# Designing a minibinder for an SRPBCC family protein

The target is an SRPBCC family protein from a Chloroflexota bacterium.

Target sequence: MAKLEKSIHIEAPVEKVSAFLTEPANWPTIWPSMLECQGTEKAPDGSYYTGVHWVYKMSGMRFEGDSDTIEYVPNQRIATKSRSGIENTVVWTFEPEESGTRATFSVEYVVPVPVLGKLAANAIVKSNEREMDVVLENLKKAMES

Starting binder sequence: PPNPTIEQLEDAVFFLRELIADNVAYVDGSGEDGPDDREMIRRLRGLRRRLKARLARARRRAAQ

Backbone model:
């Protein structure tokens, strides 16, 4: 189980950042390895999706699965947990910081190729950590544009 | 796994090829080719060679 967490300051209101990430279809626009992402089921009040379908590319291999939204706190927290595909948990948190937002991006996952061992698992984790920086910078650019 | 299948070994070898390519592309694109990056790539290539040999042995056993 790999666990990674990074944060960034975004010069935009919390409400704007949160609204962007509450729409699963926006995730591929900032997350290069996520090829597709879409809501599959809405909460009764329509404020967020309770189910999400995703397609993810890791080292040239395509993985497809579904996740449940396990926690939604408006403008504060969005957490999803895999139901199928790559075992993963994704958490976004947002809090006011100065005149903008501190956005925190956390992922936990199992490397889906167990034969690879520790050396390759560590290299995959390092590669994914670099992509998390890309995701956060892309989010910042989108929100500040 | 203690006794991976031929398919599991094939997937691992393919995954490593792509992982190595991604890391080489990152190093080339960043313009920052440090000793740790080259060492990591070297070690991944070694792992891929060992898994390919293991796959070849598994295929030979299955053909007997």
């Amino acid at each position: 189980m790999a666990k990674l967490e990074k944060s960034i300051h975004i010069e935009a209101p919390v409400e704007k950042v949160s609204a962007f990430l509450t729409e699963p279809a926006n995730w591929p626009t900032i997350w290069p390895s996520m090829l597709e992402c879409q809501g599959t089921e809405k909460a009764p009040d329509g404020s967020y999706y309770t189910g999400v379908h995703w397609v993810y590319k890791m080292s040239g291999m395509r993985f497809e699965g579904d996740s449940d939204t396990i926690e939604y706190v408006p403008n504060q927290r969005i957490a999803t947990k895999s139901r199928s595909g790559i075992e993963n948990t994704v958490v976004w948190t947002f809090e006011p910081e100065e005149s903008g937002t501190r956005a925190t991006f956390s992922v936990e996952y199992v490397v889906p190729v167990p034969v690879l061992g520790k050396l390759a698992a560590n290299a995959i984790v390092k590669s994914n950590e670099r992509e998390m920086d890309v995701v956060l910078e892309n989010l910042k650019k989108a929100m500040e544009s | 796994p203690p006794n991976p299948t031929i398919e599991q070994l094939e997937d691992a070898v393919f995954f490593l090829r792509e992982l190595i390519a991604d890391n080489v592309a990152y190093v080339d694109g960043s313009g920052e080719d440090g000793p740790d990056d080259r060492e990591m790539i070297r070690r991944l290539r070694g792992l891929r060679r060992r898994l390919k040999a293991r796959l070849a042995r598994a295929r030979r056993r299955a053909a007997q």

Every structure and binding outcome here is predicted by computation, and none has been measured.

## Helix 1 and the target surface it crosses

Round 1. True or false: L19F/D22E would cost the binder some of its binding to the target.

Prediction: False; it is expected to gain binding. Both substitutions sit in the binder's helix 1. Phe19 keeps leucine's contacts with target Ala123 and Ile124 and extends to Ser127. Asp22 only grazes target Ser59, whereas the longer Glu22 rests against it and forms a hydrogen bond. Extra reach plausibly helps at both positions, though their contributions cannot be separated. This variant becomes the current lead.

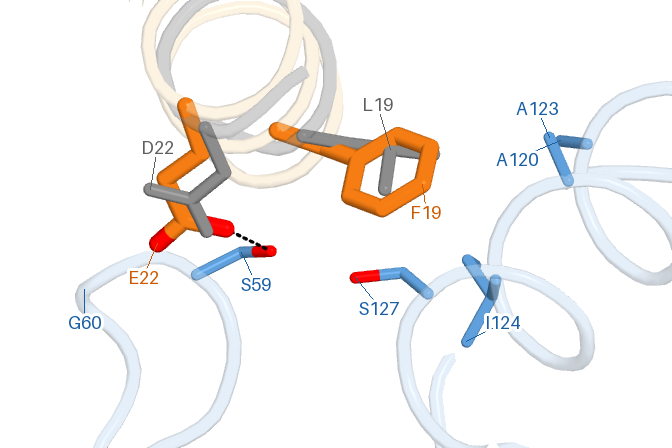
L19F/D22E near target Ser59, Ala123, Ile124 and Ser127, with old side chains in gray, new ones in orange and target residues in blue. Here and below, any dashes link polar atoms that lie close in one sampled model; the discussion ignores those that don't recur across predictions.

Round 2. Is binding to the target preserved in the Q8E/A12H variant?

Prediction: Yes, essentially preserved. In helix 1, Glu8 gives up glutamine's faint contact with target Pro114 and Val115. Ala12 touches target Val115, and the larger His12 adds Val113, Leu116 and a hydrogen bond to the Val115 backbone. The added contact brings the pair no computed advantage, so the current lead stands.

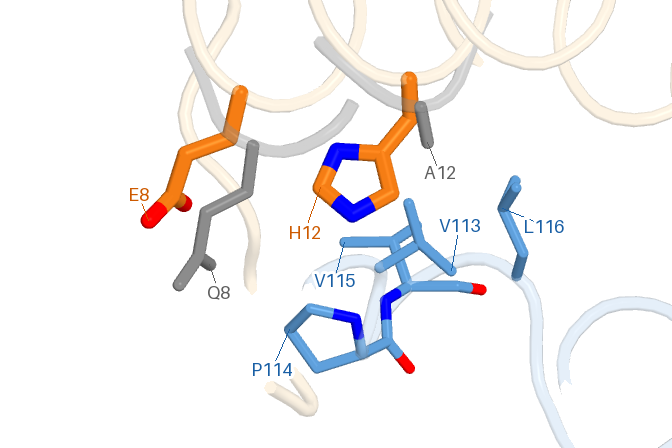
Q8E/A12H beside target Val113, Pro114, Val115 and Leu116.

Round 3. Would N23Q disrupt binding to the target?

Prediction: No, it enhances binding in the model. In the current lead, Asn23 of helix 1 scarcely reaches target Arg130. Glutamine carries the same amide one carbon farther out and hydrogen-bonds to target Ser127 and Arg130, which suggests that the chemistry already suits this polar patch and only length is lacking. N23Q is carried forward.

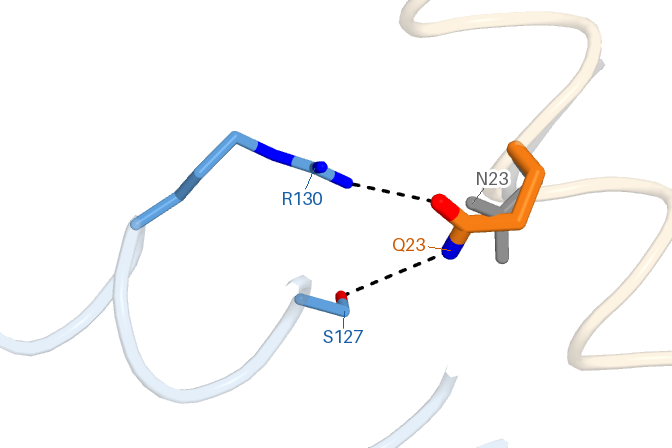
N23Q with target Ser127 and Arg130.

## Helix 2 and its partners on helix 1

Round 4. Any binding penalty from R43Q?

Prediction: None, and no bonus either. Arg43 in helix 2 lies against target Leu119, and Gln43 does the same. The contact probably relies on the side chain's carbon stem more than on its charge. The current lead keeps Arg43.

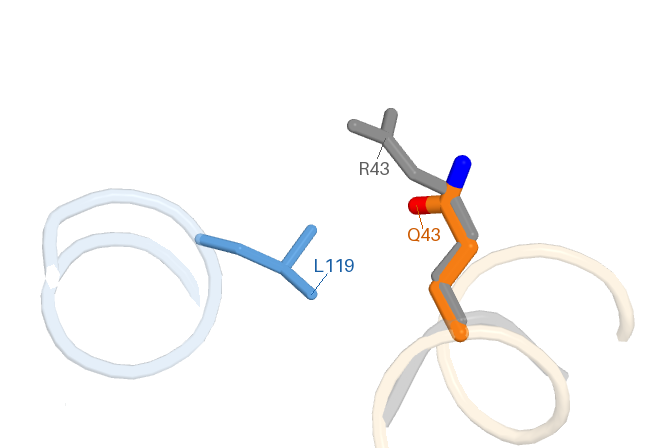
R43Q next to target Leu119.

Round 5. Is D37E a neutral change as far as binding goes?

Prediction: Yes, neutral. Asp37 in helix 2 forms a salt bridge with target Lys126 in the starting design, but has no lasting partner in the current lead. The longer glutamate finds none either and is not kept.

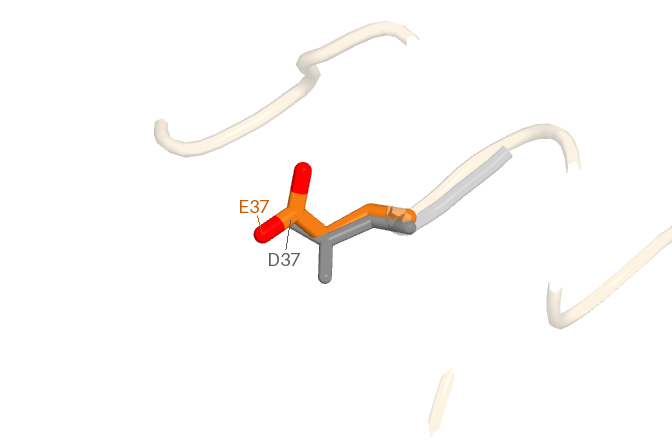
D37E, with no target residue near enough to draw.

Round 6. True or false: D11L/F19L/R43W would weaken the binder's hold on the target.

Prediction: True, and the computed loss is large. Leu11 keeps aspartate's contact with target Met61 and adds Val113, while Trp43 keeps arginine's contact with target Leu119 and adds Ala120. Leu19, however, only skims target Ala123, Ile124 and Ser127, where Phe19 sits snugly. Looser packing there could explain the loss, but the other two substitutions may share the blame. All three are dropped.

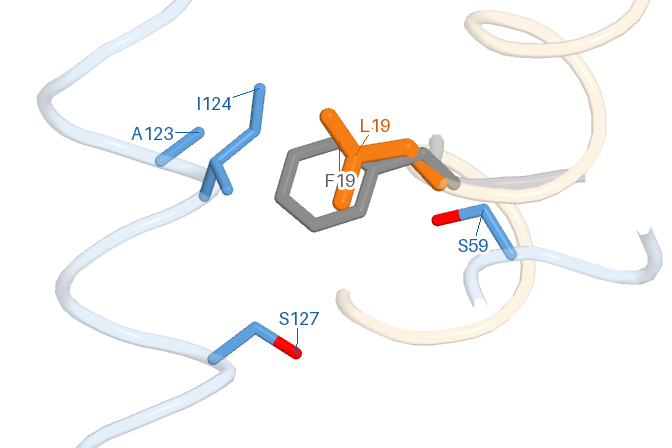
F19L among target Ser59, Ala123, Ile124 and Ser127.

Round 7. Does the Q23W/L51I variant preserve binding?

Prediction: No, it is reduced. Trp23 leans on target Ala123 and Lys126, giving up the hydrogen bonds that Gln23 makes to Ser127 and Arg130. In helix 2, Ile51 settles against target Val115, which Leu51 only brushes. The lost polar bonds are a reasonable suspect, although neither substitution is tested alone. The current lead is unchanged.

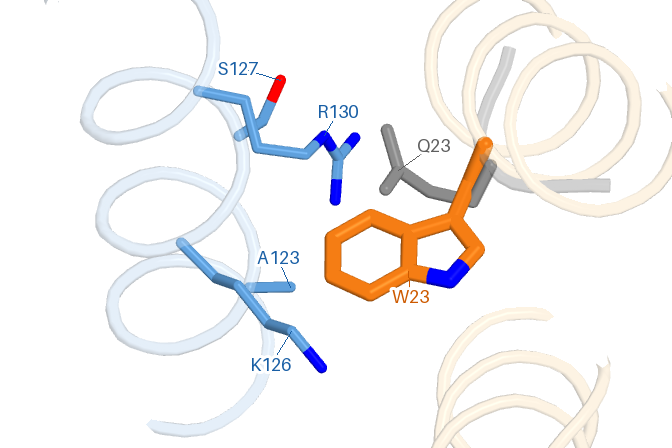
Q23W with target Ala123, Lys126, Ser127 and Arg130.

Round 8. Would E7K/D28E interfere with binding?

Prediction: No, binding looks undisturbed. One substitution reverses a charge on helix 1 and the other lengthens an acidic side chain there. Neither position engages the target steadily before or after, which probably explains the tolerance. The pair is not adopted.

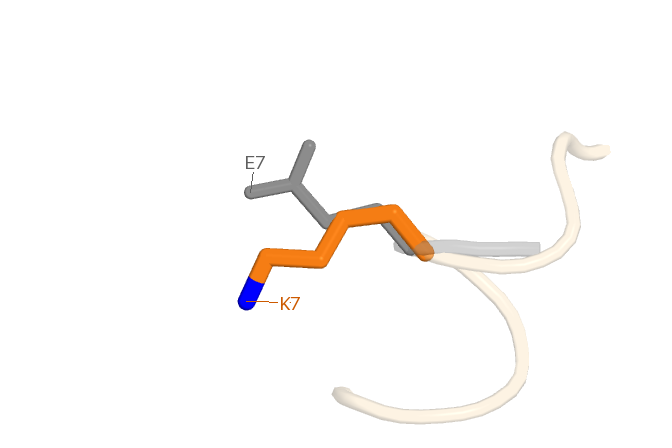
E7K, with no target residue within drawing distance.

Round 9. Is there a binding penalty for E7K/M40E/R43Q?

Prediction: None; the model gives it a bonus. Met40 in helix 2 touches target Ala123, and Glu40 keeps that contact while adding a salt bridge to target Lys126. Lys7, like the glutamate before it, has no regular target partner, and Gln43 takes over arginine's contact with target Leu119.

Since E7K and R43Q make little difference in earlier rounds, the new charge pair is a tempting explanation, but M40E is not tested alone. All three substitutions enter the current lead.

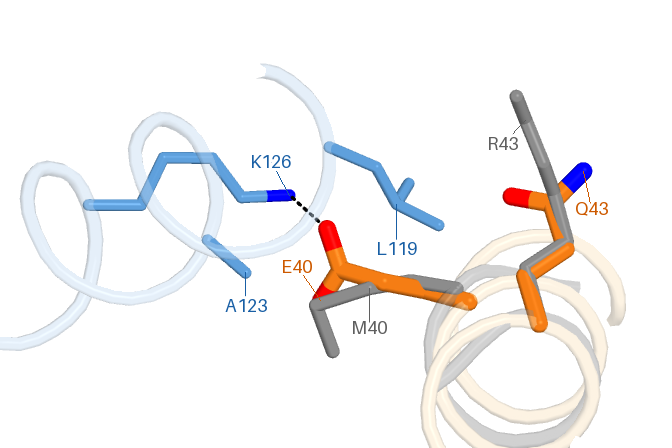
M40E/R43Q facing target Leu119, Ala123 and Lys126.

Round 10. Is E40L/L44W neutral for binding?

Prediction: No, it is strongly detrimental. Leu40 loses both the salt bridge to target Lys126 and the contact with Ala123. Leu44 fits against target Ala120 and Ala123, but Trp44 retains only Ala123, and binder Gln43 comes away from target Leu119. Alanines let helices approach closely, so a bulky tryptophan may wedge them apart just as the charge pair disappears. The variant is set aside.

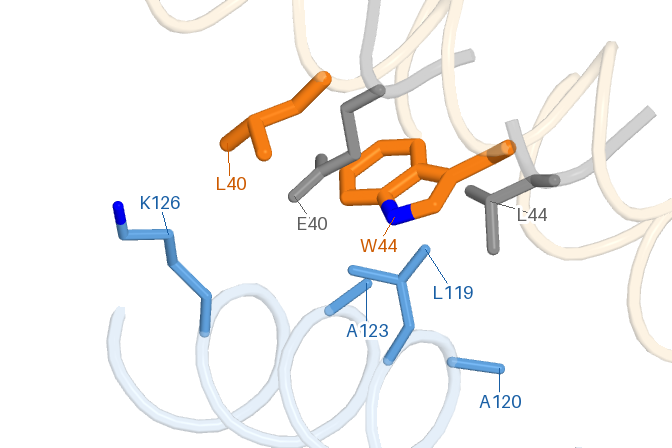
E40L/L44W opposite target Leu119, Ala120, Ala123 and Lys126.

## The middle of helix 1 and the binder's periphery

Round 11. True or false: F15L/F19W would cost the binder some binding.

Prediction: True, a great deal of it. Binder Phe15 nestles among target Met58, Ser59, Met61, Val113, Leu116 and Ile124, a mostly hydrophobic patch, with binder Phe19 alongside on target Ala123, Ile124 and Ser127. The variant cannot be placed reliably on the target, so its contacts are unknown. Shrinking one side chain while enlarging the other may spoil a close fit. Both phenylalanines stay.

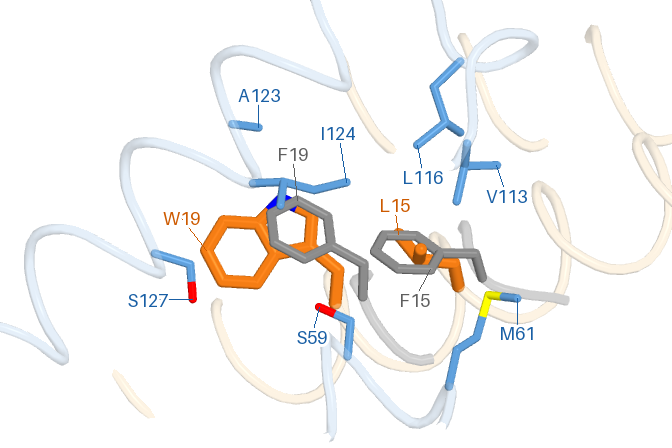
F15L/F19W with target residues including Met61, Val113, Leu116, Ala123 and Ile124.

Round 12. Is binding preserved with P1V?

Prediction: Yes, it is much the same. Pro1, in the binder's opening loop, touches target Pro114 and Val115, while Val1 reaches only Pro114. Elsewhere, binder Gln23 regains a hydrogen bond to target Ser127 that the current lead lacks. These small shifts have no clear net effect, and Pro1 remains.

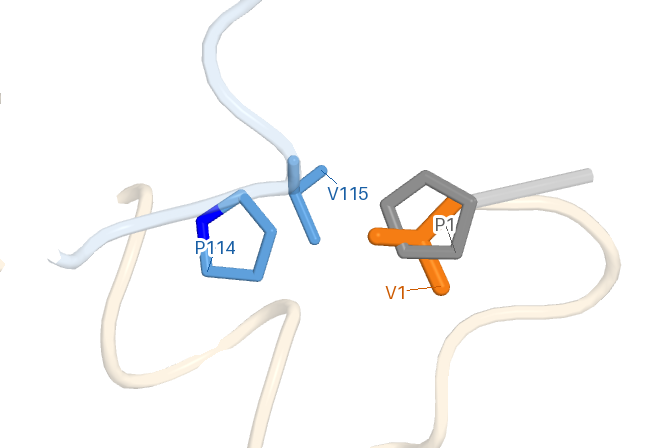
P1V beside target Pro114 and Val115.

Round 13. Would P1V/D37E disrupt binding?

Prediction: No, it appears intact. Val1 again holds on to target Pro114 and lets go of Val115, and binder position 37 has no stable contact with either acid in place. Two individually neutral substitutions stay neutral together, leaving the current lead as it is.

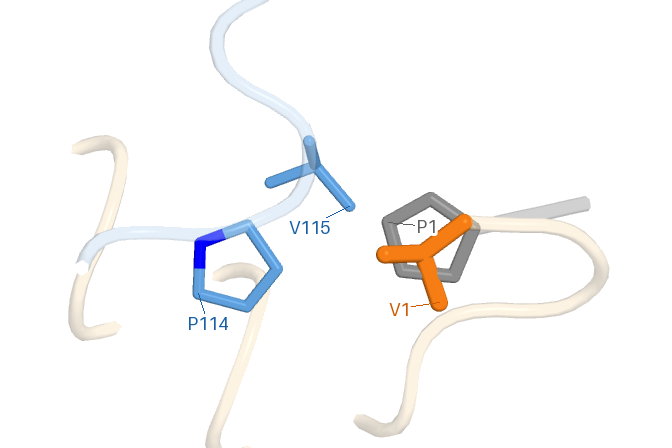
The P1V substitution of this pair, with target Pro114 and Val115.

Round 14. Any cost to binding from P1V/D28E/D37E?

Prediction: None, but no gain either. Val1 shows the same reduced contact with the target loop, and the acids at binder positions 28 and 37 remain without steady partners. Lengthening a side chain seems to offer little unless it brings something within reach. Nothing is carried forward.

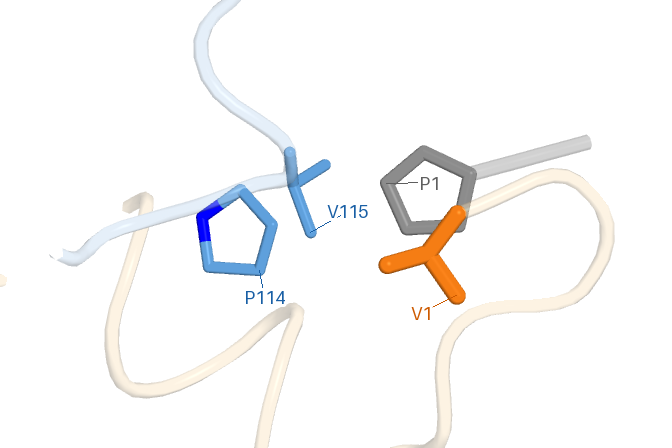
P1V from the triple variant, near target Pro114 and Val115.

Round 15. Is R59K a neutral substitution for binding?

Prediction: Yes, it is neutral. The binder's Arg59 lies near the end of helix 2 and makes no persistent contact with the target. Lysine keeps the positive charge and is equally uninvolved, so the current lead stands.

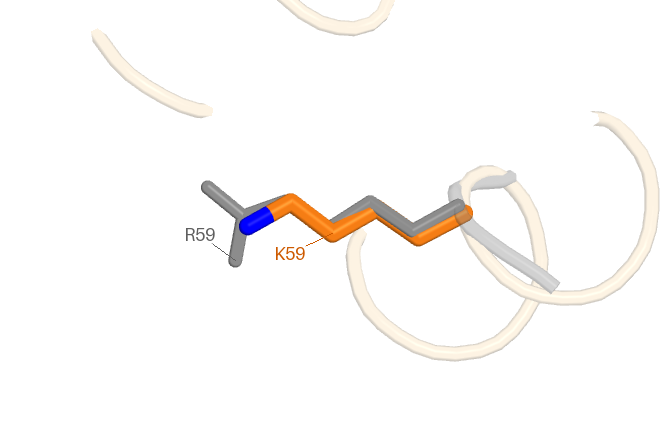
R59K on the binder, with no target residue close enough to show.

Round 16. True or false: D28E/R59K would give up some binding.

Prediction: False; binding is retained in the model. These substitutions, one on each binder helix, conserve charge at positions that have no steady hold on the target before or after. Neither is kept.

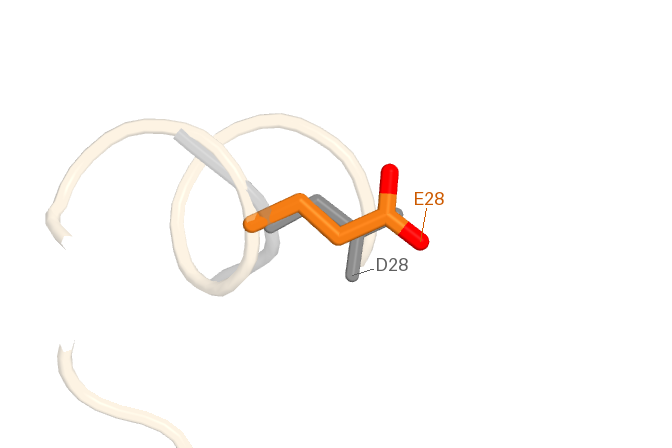
D28E, with no target residue in drawing range.

Round 17. Is binding preserved in the F15Y/F19Y/E22A variant?

Prediction: No, it is sharply reduced. No dependable bound arrangement emerges, so only the old contacts offer clues. The tyrosines add hydroxyl groups to rings that rest on largely nonpolar target surface, including Ile124, where a polar group may lack room or a partner. Ala22 also cannot make glutamate's side-chain hydrogen bond to target Ser59. Any of these could contribute, and the variant is discarded.

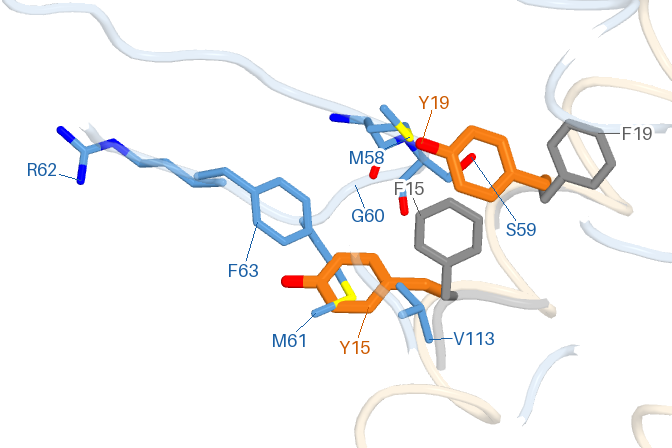
F15Y/F19Y laid onto the earlier design's pose, with target Met58 through Phe63 and Val113.

Round 18. Would P2K/D37E upset binding to the target?

Prediction: No, it looks unaffected. Neither position 2 in the binder's opening loop nor position 37 in helix 2 contacts the target consistently, with old or new side chains. The hydrogen bond from binder Gln23 to target Ser127 reappears without a computed benefit, and the current lead is retained.

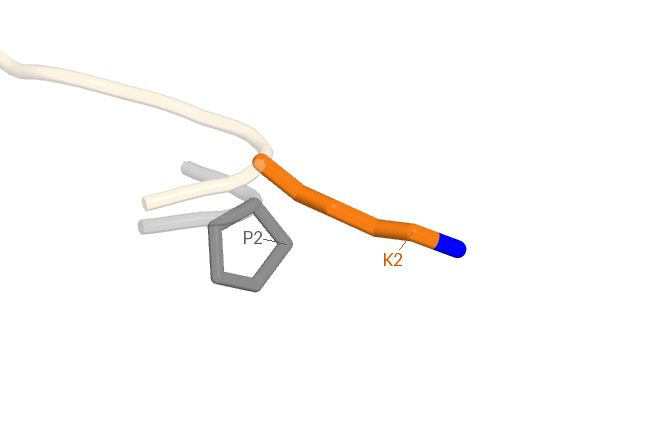
P2K, with no target residue near enough to appear.

Round 19. Any binding penalty from P1M/K7E/Q23H?

Prediction: Yes, a penalty. Met1 preserves proline's contacts with target Pro114 and Val115, and binder position 7 stays unengaged. His23 only grazes target Arg130, to which Gln23 hydrogen-bonds. Binder Glu22 and Glu40 also lose their packing against target Ser59 and Ala123, respectively. The stiffer histidine may be unable to stand in for glutamine, though this variant does not isolate it. None of the three is adopted.

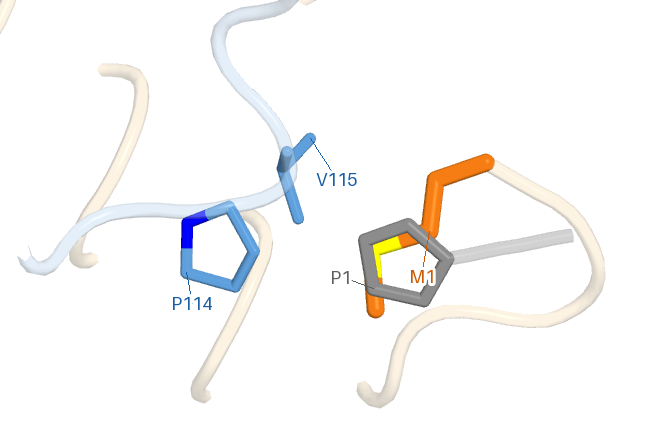
P1M alongside target Pro114 and Val115.

## The interface as a whole

The best design overall is the lead from round 9, carrying E7K/L19F/D22E/N23Q/M40E/R43Q. It is predicted to bind far better than the starting design, and its interface is modelled with confidence.

Final binder sequence: PPNPTIKQLEDAVFFLREFIAEQVAYVDGSGEDGPDDREEIRQLRGLRRRLKARLARARRRAAQ

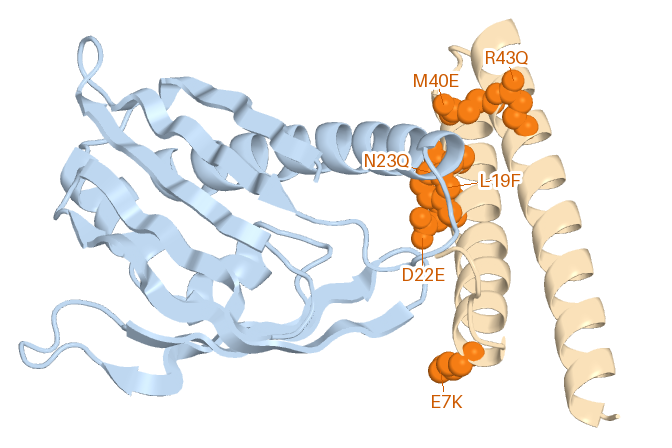
The final complex, with the target in pale blue, the binder in pale orange and side chains that differ from the start as orange spheres.

The predictions favor a hydrophobic center on helix 1, with Phe15 in the patch around target Met58, Met61, Val113, Leu116 and Ile124, and Phe19 against target Ala123, Ile124 and Ser127. On helix 2, they favor the moderately sized Leu44 over target Ala120 and Ala123, while either arginine or glutamine at position 43 can cover target Leu119.

Around that center, they favor polar side chains long enough to reach a partner: Glu22 for target Ser59, Gln23 for target Arg130 and Glu40 for target Lys126. Of these, only Gln23 has its benefit shown by a single substitution. Conservative swaps at binder positions 28, 37 and 59 offer no expected gain.

The predictions argue against resizing the two phenylalanines or adding hydroxyls to them, putting a ring at position 23, and combining a nonpolar residue at 40 with a bulky one at 44. Each warning comes from variants with several substitutions, but together they suggest that this target prefers closely fitted nonpolar side chains bordered by flexible polar ones.